Mutating a minibinder against Micrococcus thioredoxin

The target is thiol reductase thioredoxin from Micrococcus.

Target sequence: MTVVALTDQSFVSVVATTELVVVDFWASWCSPCRAFGAIYERSSVEQSHVLHARVDITSELQAAHVARVAAVPALLGYRDGARVFSHTGTLSEPALARIVQALNESRRSGAGVEAVSDATEMEVDPLEQEHTHPVIPPRW

Starting binder sequence: MEELIRKLEELKEKHSENEEAADLYEHSIELLKKMGGQMSEEHWEEFFRTVEEKGEEILRRNA

Backbone model:
């Protein structure tokens, strides 16, 4: 078994109890979603240390709502129950591979995985260092 | 599609004191607004039926 279908009843518990999860949000009427399926299945085999899950947004409405996903295709990444990545739109196979590998590597640092939102058919510079901490702490 | 959105807005308002149901209806409205143009009318109607069923389930559970 390589890709796990999540439901309204299983989404939260699986995400909360699994160290690394990516979730492919899709719908049967969505042609780009279906085209992504083969890419996603290959990723689930090649990087099996990350749980690859799938949610149908038109049948699993509560799961989609909890994830705040109202458009497909979308891919979300979770580490220890916390969402650390989100992407809306299509993804190339290399972009997906980079995202899944970055999720795996982030577990050691505890840092969030920045969304690779511009990865569709474009090469993404791995030195993306944009500021992701909007809070400016006072001096202690 | 506008008629279905209107019906969902009516359901949301009718059940506004049930937060979980209202949230479901609001999420469903957002989905139709964002993705409805990619769906057939048959898909809209099937989706609406699914929303009604999930909403009723929530209302029974929370009432």
């Amino acid at each position: 078994m390589t890709v796990v279908a999540l439901t309204d009843q299983s989404f939260v518990s699986v995400v909360a109890t699994t160290e690394l999860v990516v979730v492919d949000f899709w719908a049967s009427w969505c042609s780009p979603c279906r085209a992504f399926g083969a890419i996603y299945e290959r990723s689930s085999v090649e990087q099996s240390h990350v749980l690859h899950a799938r949610v149908d947004i038109t049948s699993e409405l509560q799961a989609a709502h909890v994830a705040r996903v109202a458009a497909v295709p979308a891919l979300l990444g979770y580490r220890d129950g916390a969402r650390v990545f989100s992407h809306t739109g299509t993804l190339s196979e290399p972009a997906l591979a980079r995202i899944v590998q970055a999720l795996n590597e982030s577990r050691r640092s505890g840092a969030g995985v920045e969304a690779v939102s511009d990865a569709t058919e474009m090469e993404v510079d791995p030195l993306e260092q944009e500021h992701t901490h909007p809070v400016i702490p006072p001096r202690w | 599609m506008e008629e279905l959105i209107r019906k969902l807005e009516e359901l949301k308002e009718k059940h506004s004191e049930n937060e979980e149901a209202a949230d479901l209806y609001e999420h469903s409205i957002e989905l139709l607004k964002k993705m409805g143009g990619q769906m057939s009318e048959e898909h809209w109607e099937e989706f609406f039926r699914t929303v009604e069923e999930k909403g009723e389930e929530i209302l029974r559970r929370n009432a």

Binding was never measured, so every structure and outcome here is a computational prediction.

1. The first variant makes M35Q and Q38M in the starting binder, our initial working design. M35 rests against target W29, A71 and V72, and Q38 against target W29. The ranking is essentially unchanged, and neither mutation is kept. Q35 hydrogen-bonds to the backbone of target V72, and M38 reaches target C30. Elsewhere, binder K54 gains a hydrogen bond to the target backbone while binder H27 loses one, so the changes may offset each other.

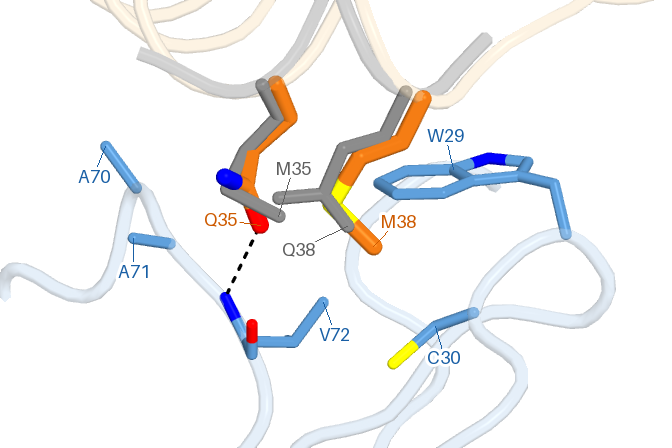
M35Q and Q38M near target W29, C30 and V72, with old side chains in gray, new ones in orange and target residues in blue. Each close-up shows one of several predicted models, with close polar atoms joined by dashes; the discussion ignores those that don't recur across predictions.

2. E30F replaces a glutamate lying against target A70, and M35F the methionine beside target W29, A71 and V72. The variant ranks far lower and is dropped. It cannot be placed reliably on the target; perhaps two rigid rings crowd these loops.

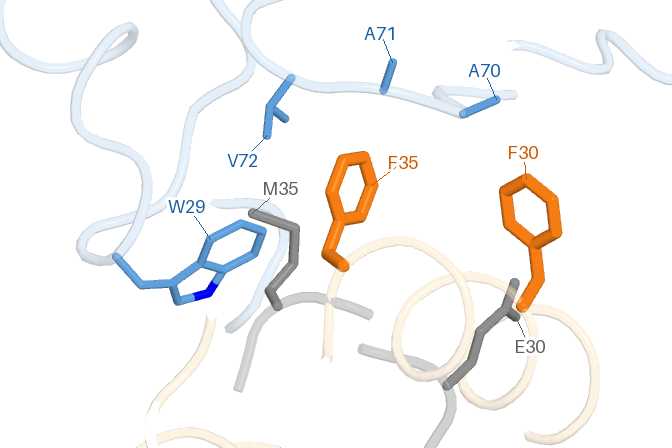
E30F and M35F beside target W29, A70, A71 and V72.

3. D23Y changes a residue that grazes target H65, and M39L a loop residue touching target W29. The predicted loss is large, so the starting binder stays. No dependable binding arrangement emerges, leaving no contacts to explain the result.

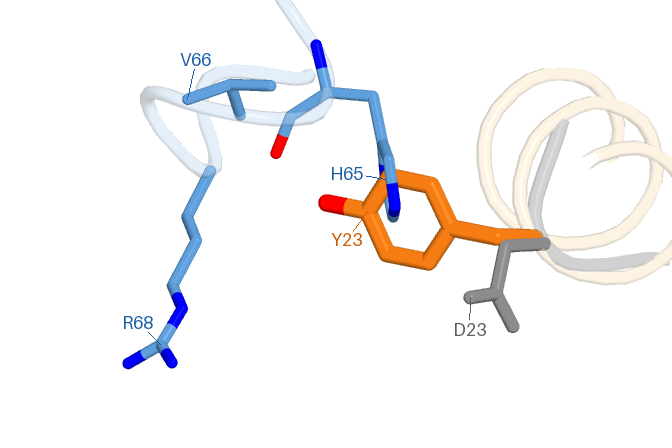
D23Y overlaid on the working design's pose, near target H65, V66 and R68.

4. L24F is paired with M35Q. L24 touches target L61, while M35 meets target W29, A71 and V72. The predicted gain is large, and this becomes the working design. F24 spans target L61, Q62 and H65, and Q35 again bonds to the target V72 backbone. Binder D23 gains a hydrogen bond to target H65 and a salt bridge to target R68, which binder H27 now touches too. The ring plausibly covers the target helix more fully while the amide satisfies an exposed backbone group, though neither mutation is tested alone.

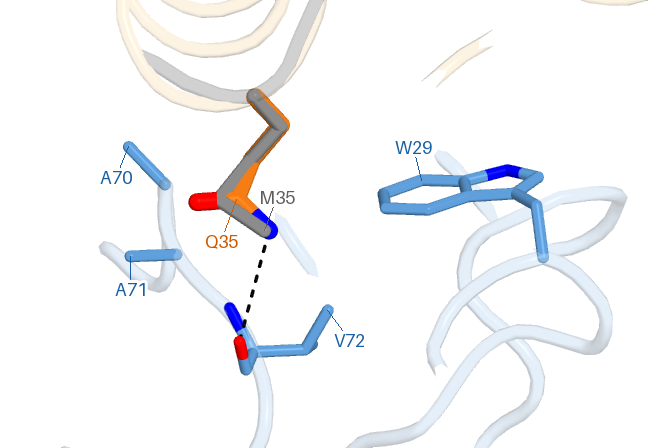
M35Q among target W29, A70, A71 and V72.

5. D23Q alters the aspartate linked to target H65 and R68, and Q38F the glutamine against target W29. This variant ranks lower and is set aside. Q23 loses both the salt bridge and the hydrogen bond, and F38 only brushes target W29. Either could account for the loss, and an aromatic ring near a tryptophan evidently need not stack on it.

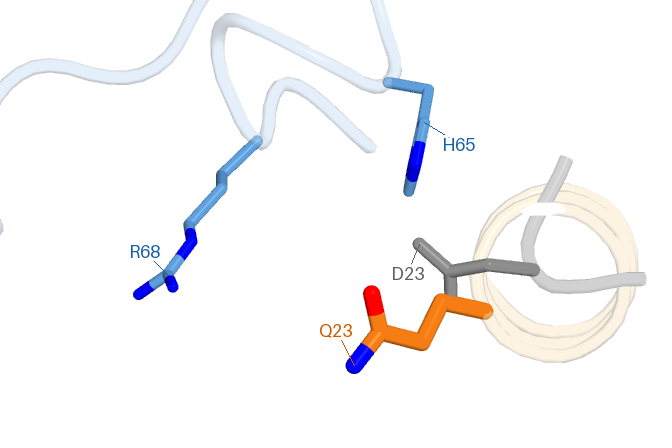
D23Q with target H65 and R68.

6. L31Y and Q38Y put tyrosines where L31 contacts target I57 and A70 and Q38 contacts target W29. Together they are predicted to destabilize the complex greatly, and both are discarded. The binder's placement becomes uncertain, possibly because the space around L31 poorly accommodates a large ring with a polar tip.

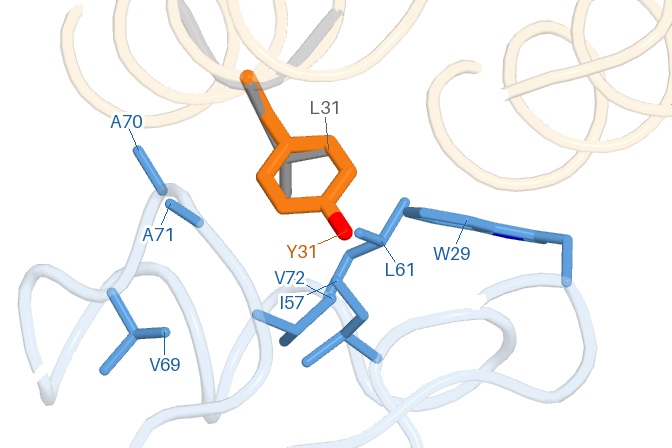
L31Y overlaid on the working design's pose, amid target W29, I57, L61 and A70.

7. F24L restores leucine where the ring covers target L61, Q62 and H65, and H43D changes a neighbor of target W29. A large predicted loss follows, so the working design stands. D43 still meets target W29, but L24 reaches only target L61, and the binder's D23 bonds and H27 contact with target R68 disappear. This reversal of variant 4 suggests that F24 helps seat its neighbors, although the new charge at binder position 43 may also cost something.

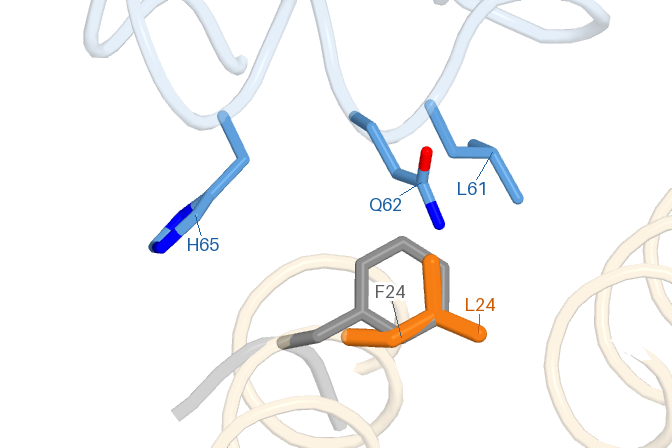
F24L facing target L61, Q62 and H65.

8. D23G removes the side chain bonded to target H65 and R68, while E30L replaces the glutamate on target A70. The variant ranks about level with the working design and is not adopted. L30 keeps its contact, whereas G23 makes neither bond. Those polar links may be worth little, as is common on solvent-exposed surfaces, or the leucine may compensate for them.

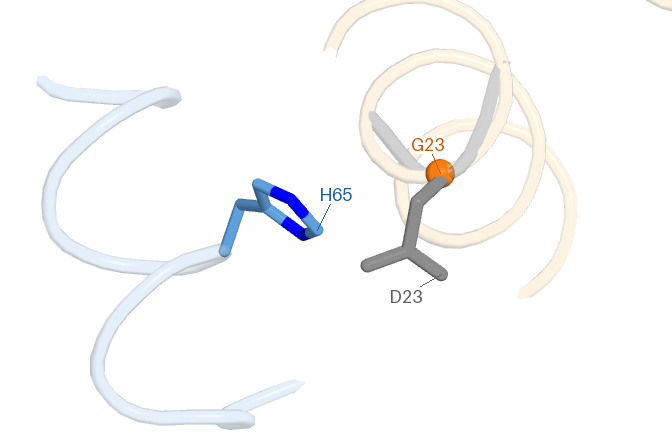
D23G near target H65, with the earlier binder overlaid on the variant's pose.

9. L31F enlarges the leucine against target I57 and A70, and Q38K adds a charge where glutamine meets target W29. The pair ranks far lower and is left behind. F31 adds contacts with target W29 and A71, but K38 scarcely reaches W29, and binder D23, H27 and K34 each lose some packing. The ring may wedge the binder's helix away from the target, gaining contacts at its neighbors' expense.

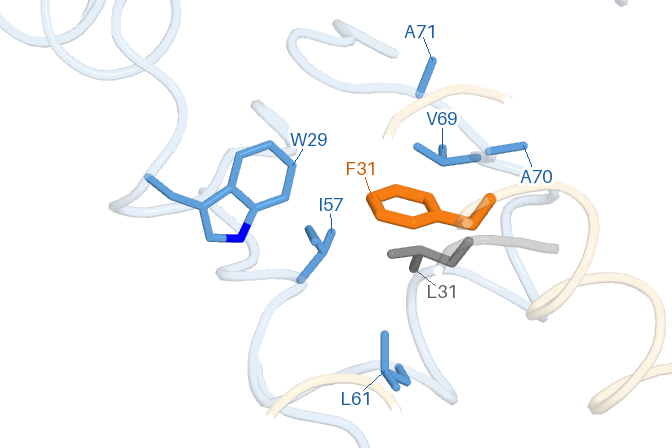
L31F surrounded by target W29, I57, A70 and A71.

10. Q35M and K54L replace two polar residues. Q35 bonds to the target V72 backbone; K54 forms a salt bridge with target D8, bonds to the target S59 backbone and touches target Q62. The complex is predicted to be strongly destabilized, and the variant is rejected. M35 still fits against the target loops and L54 meets target L61 and Q62, but those polar bonds are gone, as is one from binder E57 to target Q62. Nonpolar contact seems a poor substitute at one or both sites.

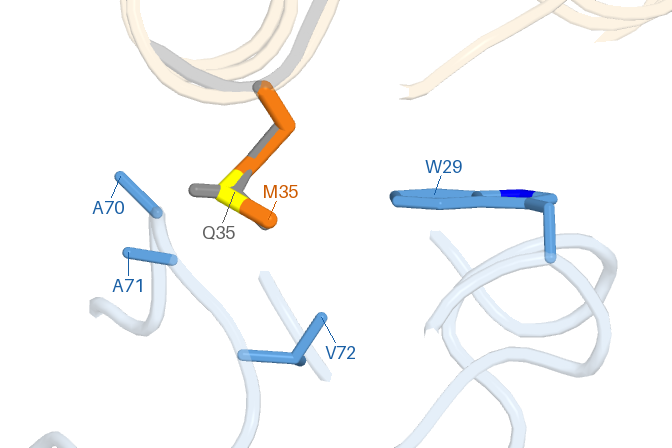
Q35M next to target W29, A71 and V72.

11. L31P changes the leucine on target I57 and A70. Its partner, E57L, changes a glutamate that bonds to target Q62 but lies near the like charge of target D8. The result is a large predicted loss, and neither is retained. No reliable complex is modelled. Proline lacks the backbone NH that a helix needs, so distortion of the binder's second helix is a likely cause.

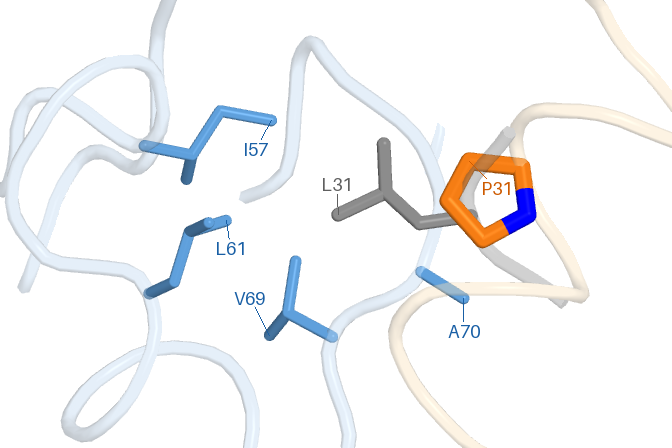
L31P overlaid on the working design's pose, by target I57, L61, V69 and A70.

12. K54N shortens the residue linked to target D8 and S59, and E57H replaces the glutamate bonded to target Q62. Ranking far lower, this variant is also dropped. N54 bonds to target Q62 instead, and H57 finds no lasting contact. Asparagine has neither the reach nor the charge of lysine, so the missing salt bridge probably contributes.

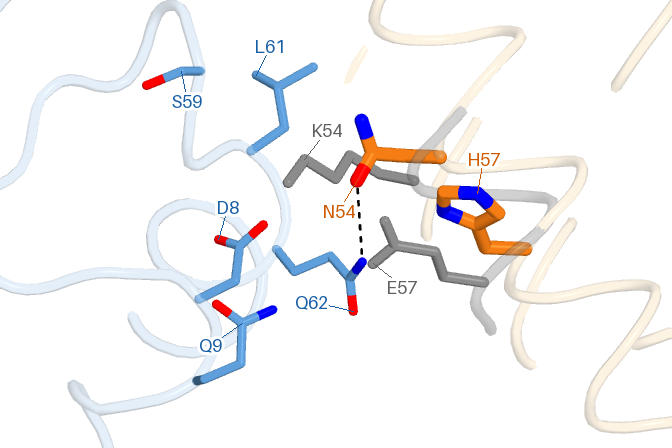
K54N and E57H opposite target D8, S59 and Q62.

13. H27D comes with K54L. H27 lies against target A64, H65, R68 and A70 and bonds to the target V69 backbone, while K54 pairs with target D8. The mutations are predicted to destabilize the complex severely and are not kept. With no trustworthy placement, the reason is tentative: a short, charged aspartate may fill the histidine's site poorly, compounding the removal of lysine.

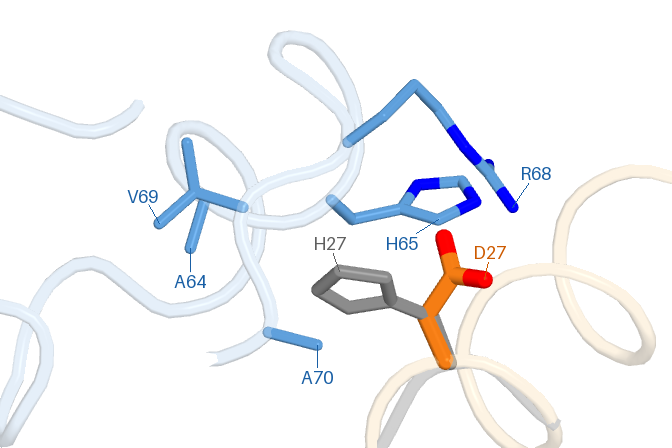
H27D overlaid on the working design's pose, near target A64, H65, R68, V69 and A70.

14. H27V, again with K54L, tries a nonpolar residue where histidine meets target A64, H65 and R68 to A70. The predicted loss is again large, and the working design is unchanged. The binding geometry is unresolved. Valine may be too small, but every variant carrying K54L so far has fared badly, so the blame cannot be assigned.

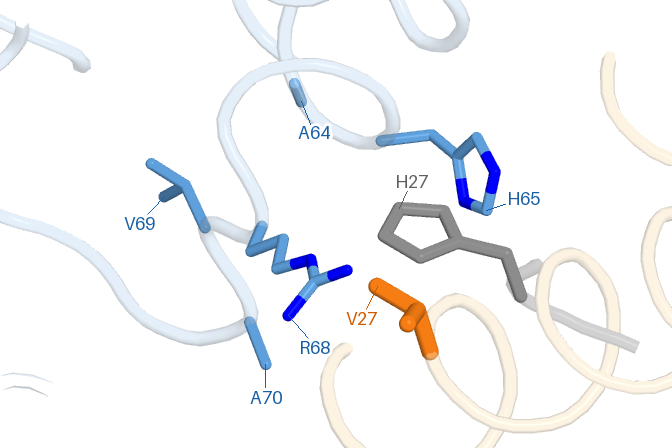
H27V alongside target A64, H65, R68, V69 and A70.

15. H27F puts phenylalanine in that same histidine site, and Q38M replaces the glutamine on target W29. The variant ranks higher and becomes the working design. F27 keeps the histidine's neighbors and packs against target V69 in place of the hydrogen bond, while M38 touches target W29 and C30. Better nonpolar coverage plausibly outweighs some lost packing, including that of binder F24 on target Q62. Q38M was part of a neutral pair in variant 1, but the different background prevents crediting H27F alone.

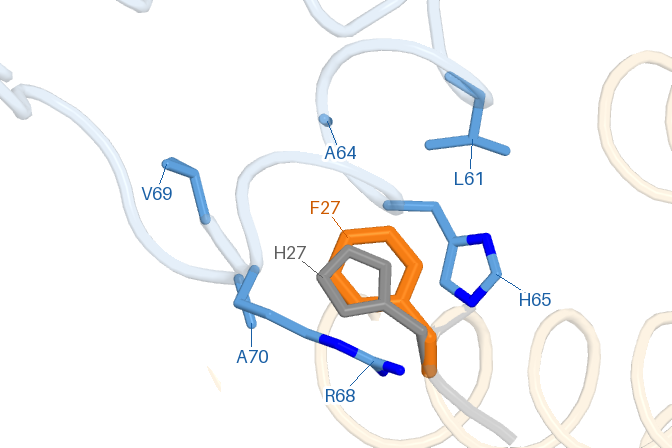
H27F with target A64, H65, R68, V69 and A70.

16. K34I changes a lysine that now only skims target A70, and M38T the methionine on target W29 and C30. This brings a predicted loss, so neither is carried forward. I34 picks up target A71, but T38 loses target C30 and most of its contact with W29. Threonine is probably too short to cover this loop.

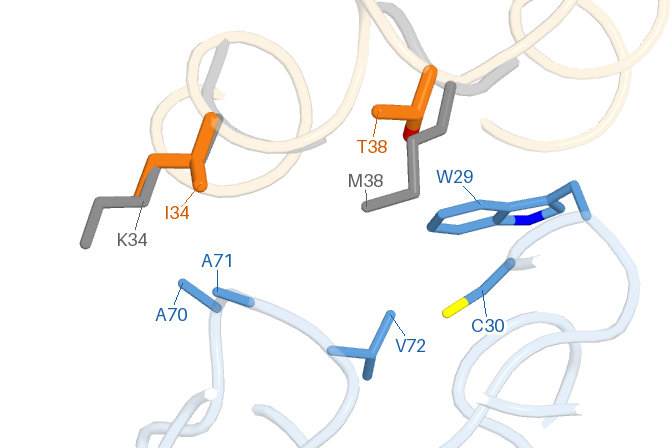
K34I and M38T near target W29, C30, A70 and A71.

17. E20R reverses a charge at the fringe of target H65, and F24Y adds a hydroxyl to the ring on target L61 and H65. The variant ranks lower and is passed over. Y24 keeps both partners, and R20 reaches W140 at the end of the target chain. These contacts do not explain the decline.

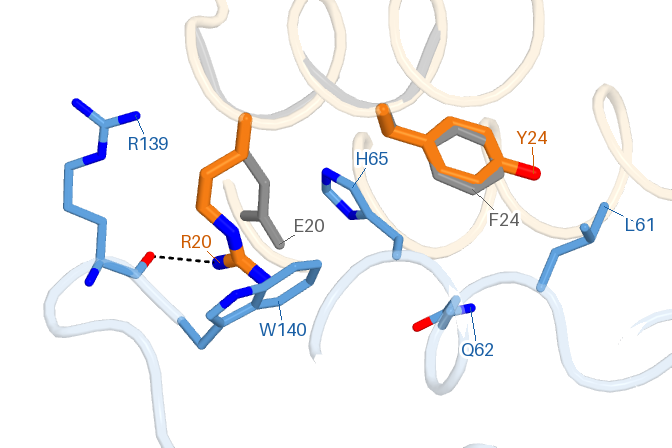
E20R and F24Y with target L61, H65 and W140.

18. L31F returns at the site against target I57 and A70, now with H43E beside target W29. The pair is predicted to destabilize the complex, and the working design holds. F31 adds target W29, E43 still touches it, and binder F24 and F27 gain contacts too. The contacts give no clear cause, though crowding by F31 or an acid beside the tryptophan would fit variants 9 and 7, respectively.

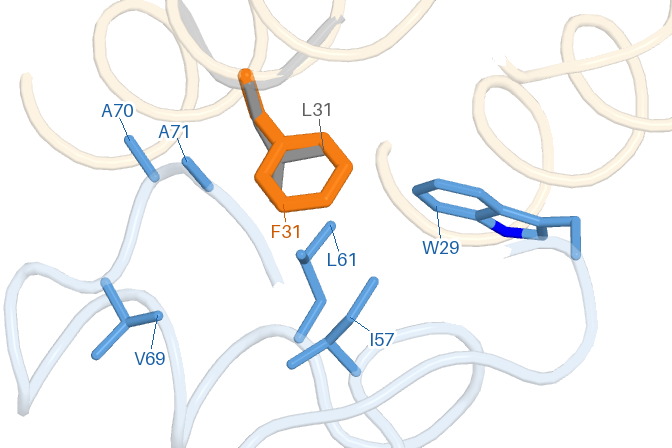
L31F among target W29, I57 and A70.

19. F24L shrinks the residue on target L61 and H65, and M38N the one on target W29 and C30. The variant ranks far lower and is discarded. L24 retains only target L61, and N38 only target W29. Binder D23 loses its polar bonds, and binder F27 loses target R68. The echo of variant 7 supports the inference that F24 organizes this region.

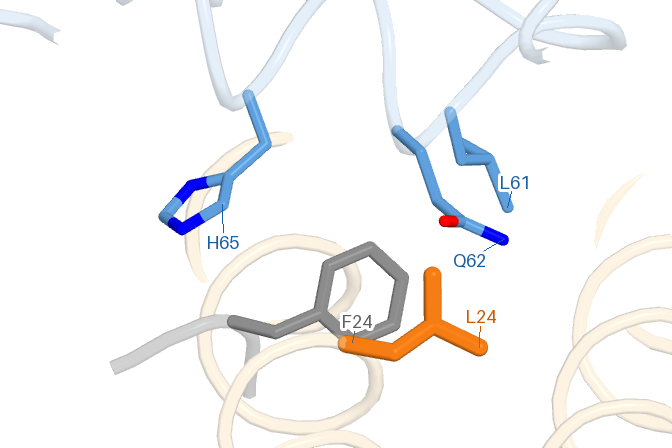
F24L beside target L61, Q62 and H65.

The best design overall is variant 15, which carries L24F, H27F, M35Q and Q38M. It ranks far higher than the starting binder, and its interface is predicted with confidence.

Final binder sequence: MEELIRKLEELKEKHSENEEAADFYEFSIELLKKQGGMMSEEHWEEFFRTVEEKGEEILRRNA

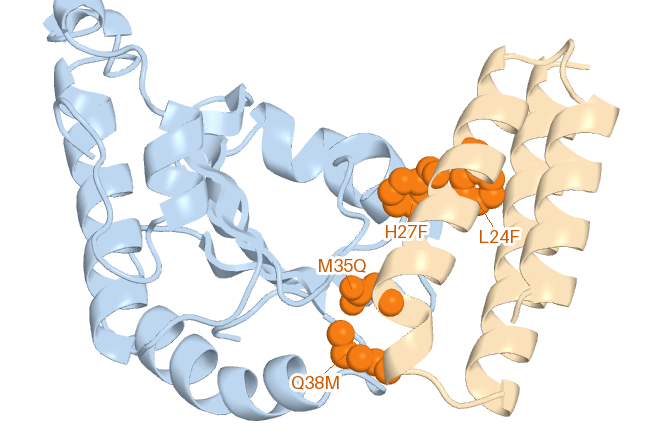
The final complex, with the target in pale blue, the binder in pale orange and the side chains changed by L24F, H27F, M35Q and Q38M as orange spheres.

The predictions favor a binder whose second helix lays phenylalanine at position 24 over target L61 and H65, and another at 27 over target A64, H65 and R68 to A70. Further along, they favor leucine at 31 against target I57 and A70, glutamine at 35 to bond with the target V72 backbone, and a long, flexible methionine at 38 across target W29 and C30. Binder M39 and H43 also flank target W29, while binder F47, T50 and V51 surround target L61. Lysine at binder position 54 supplies the charge and reach to pair with target D8, whereas the salt bridge from binder D23 appears more expendable.

Because the mutations came in pairs, the cautions are inferences as well. In the binder, the predictions disfavor leucine or tyrosine at 24, small side chains at 27, rings or proline at 31, short, aromatic or charged replacements at 38, acids at 43, and losing the positive charge at 54.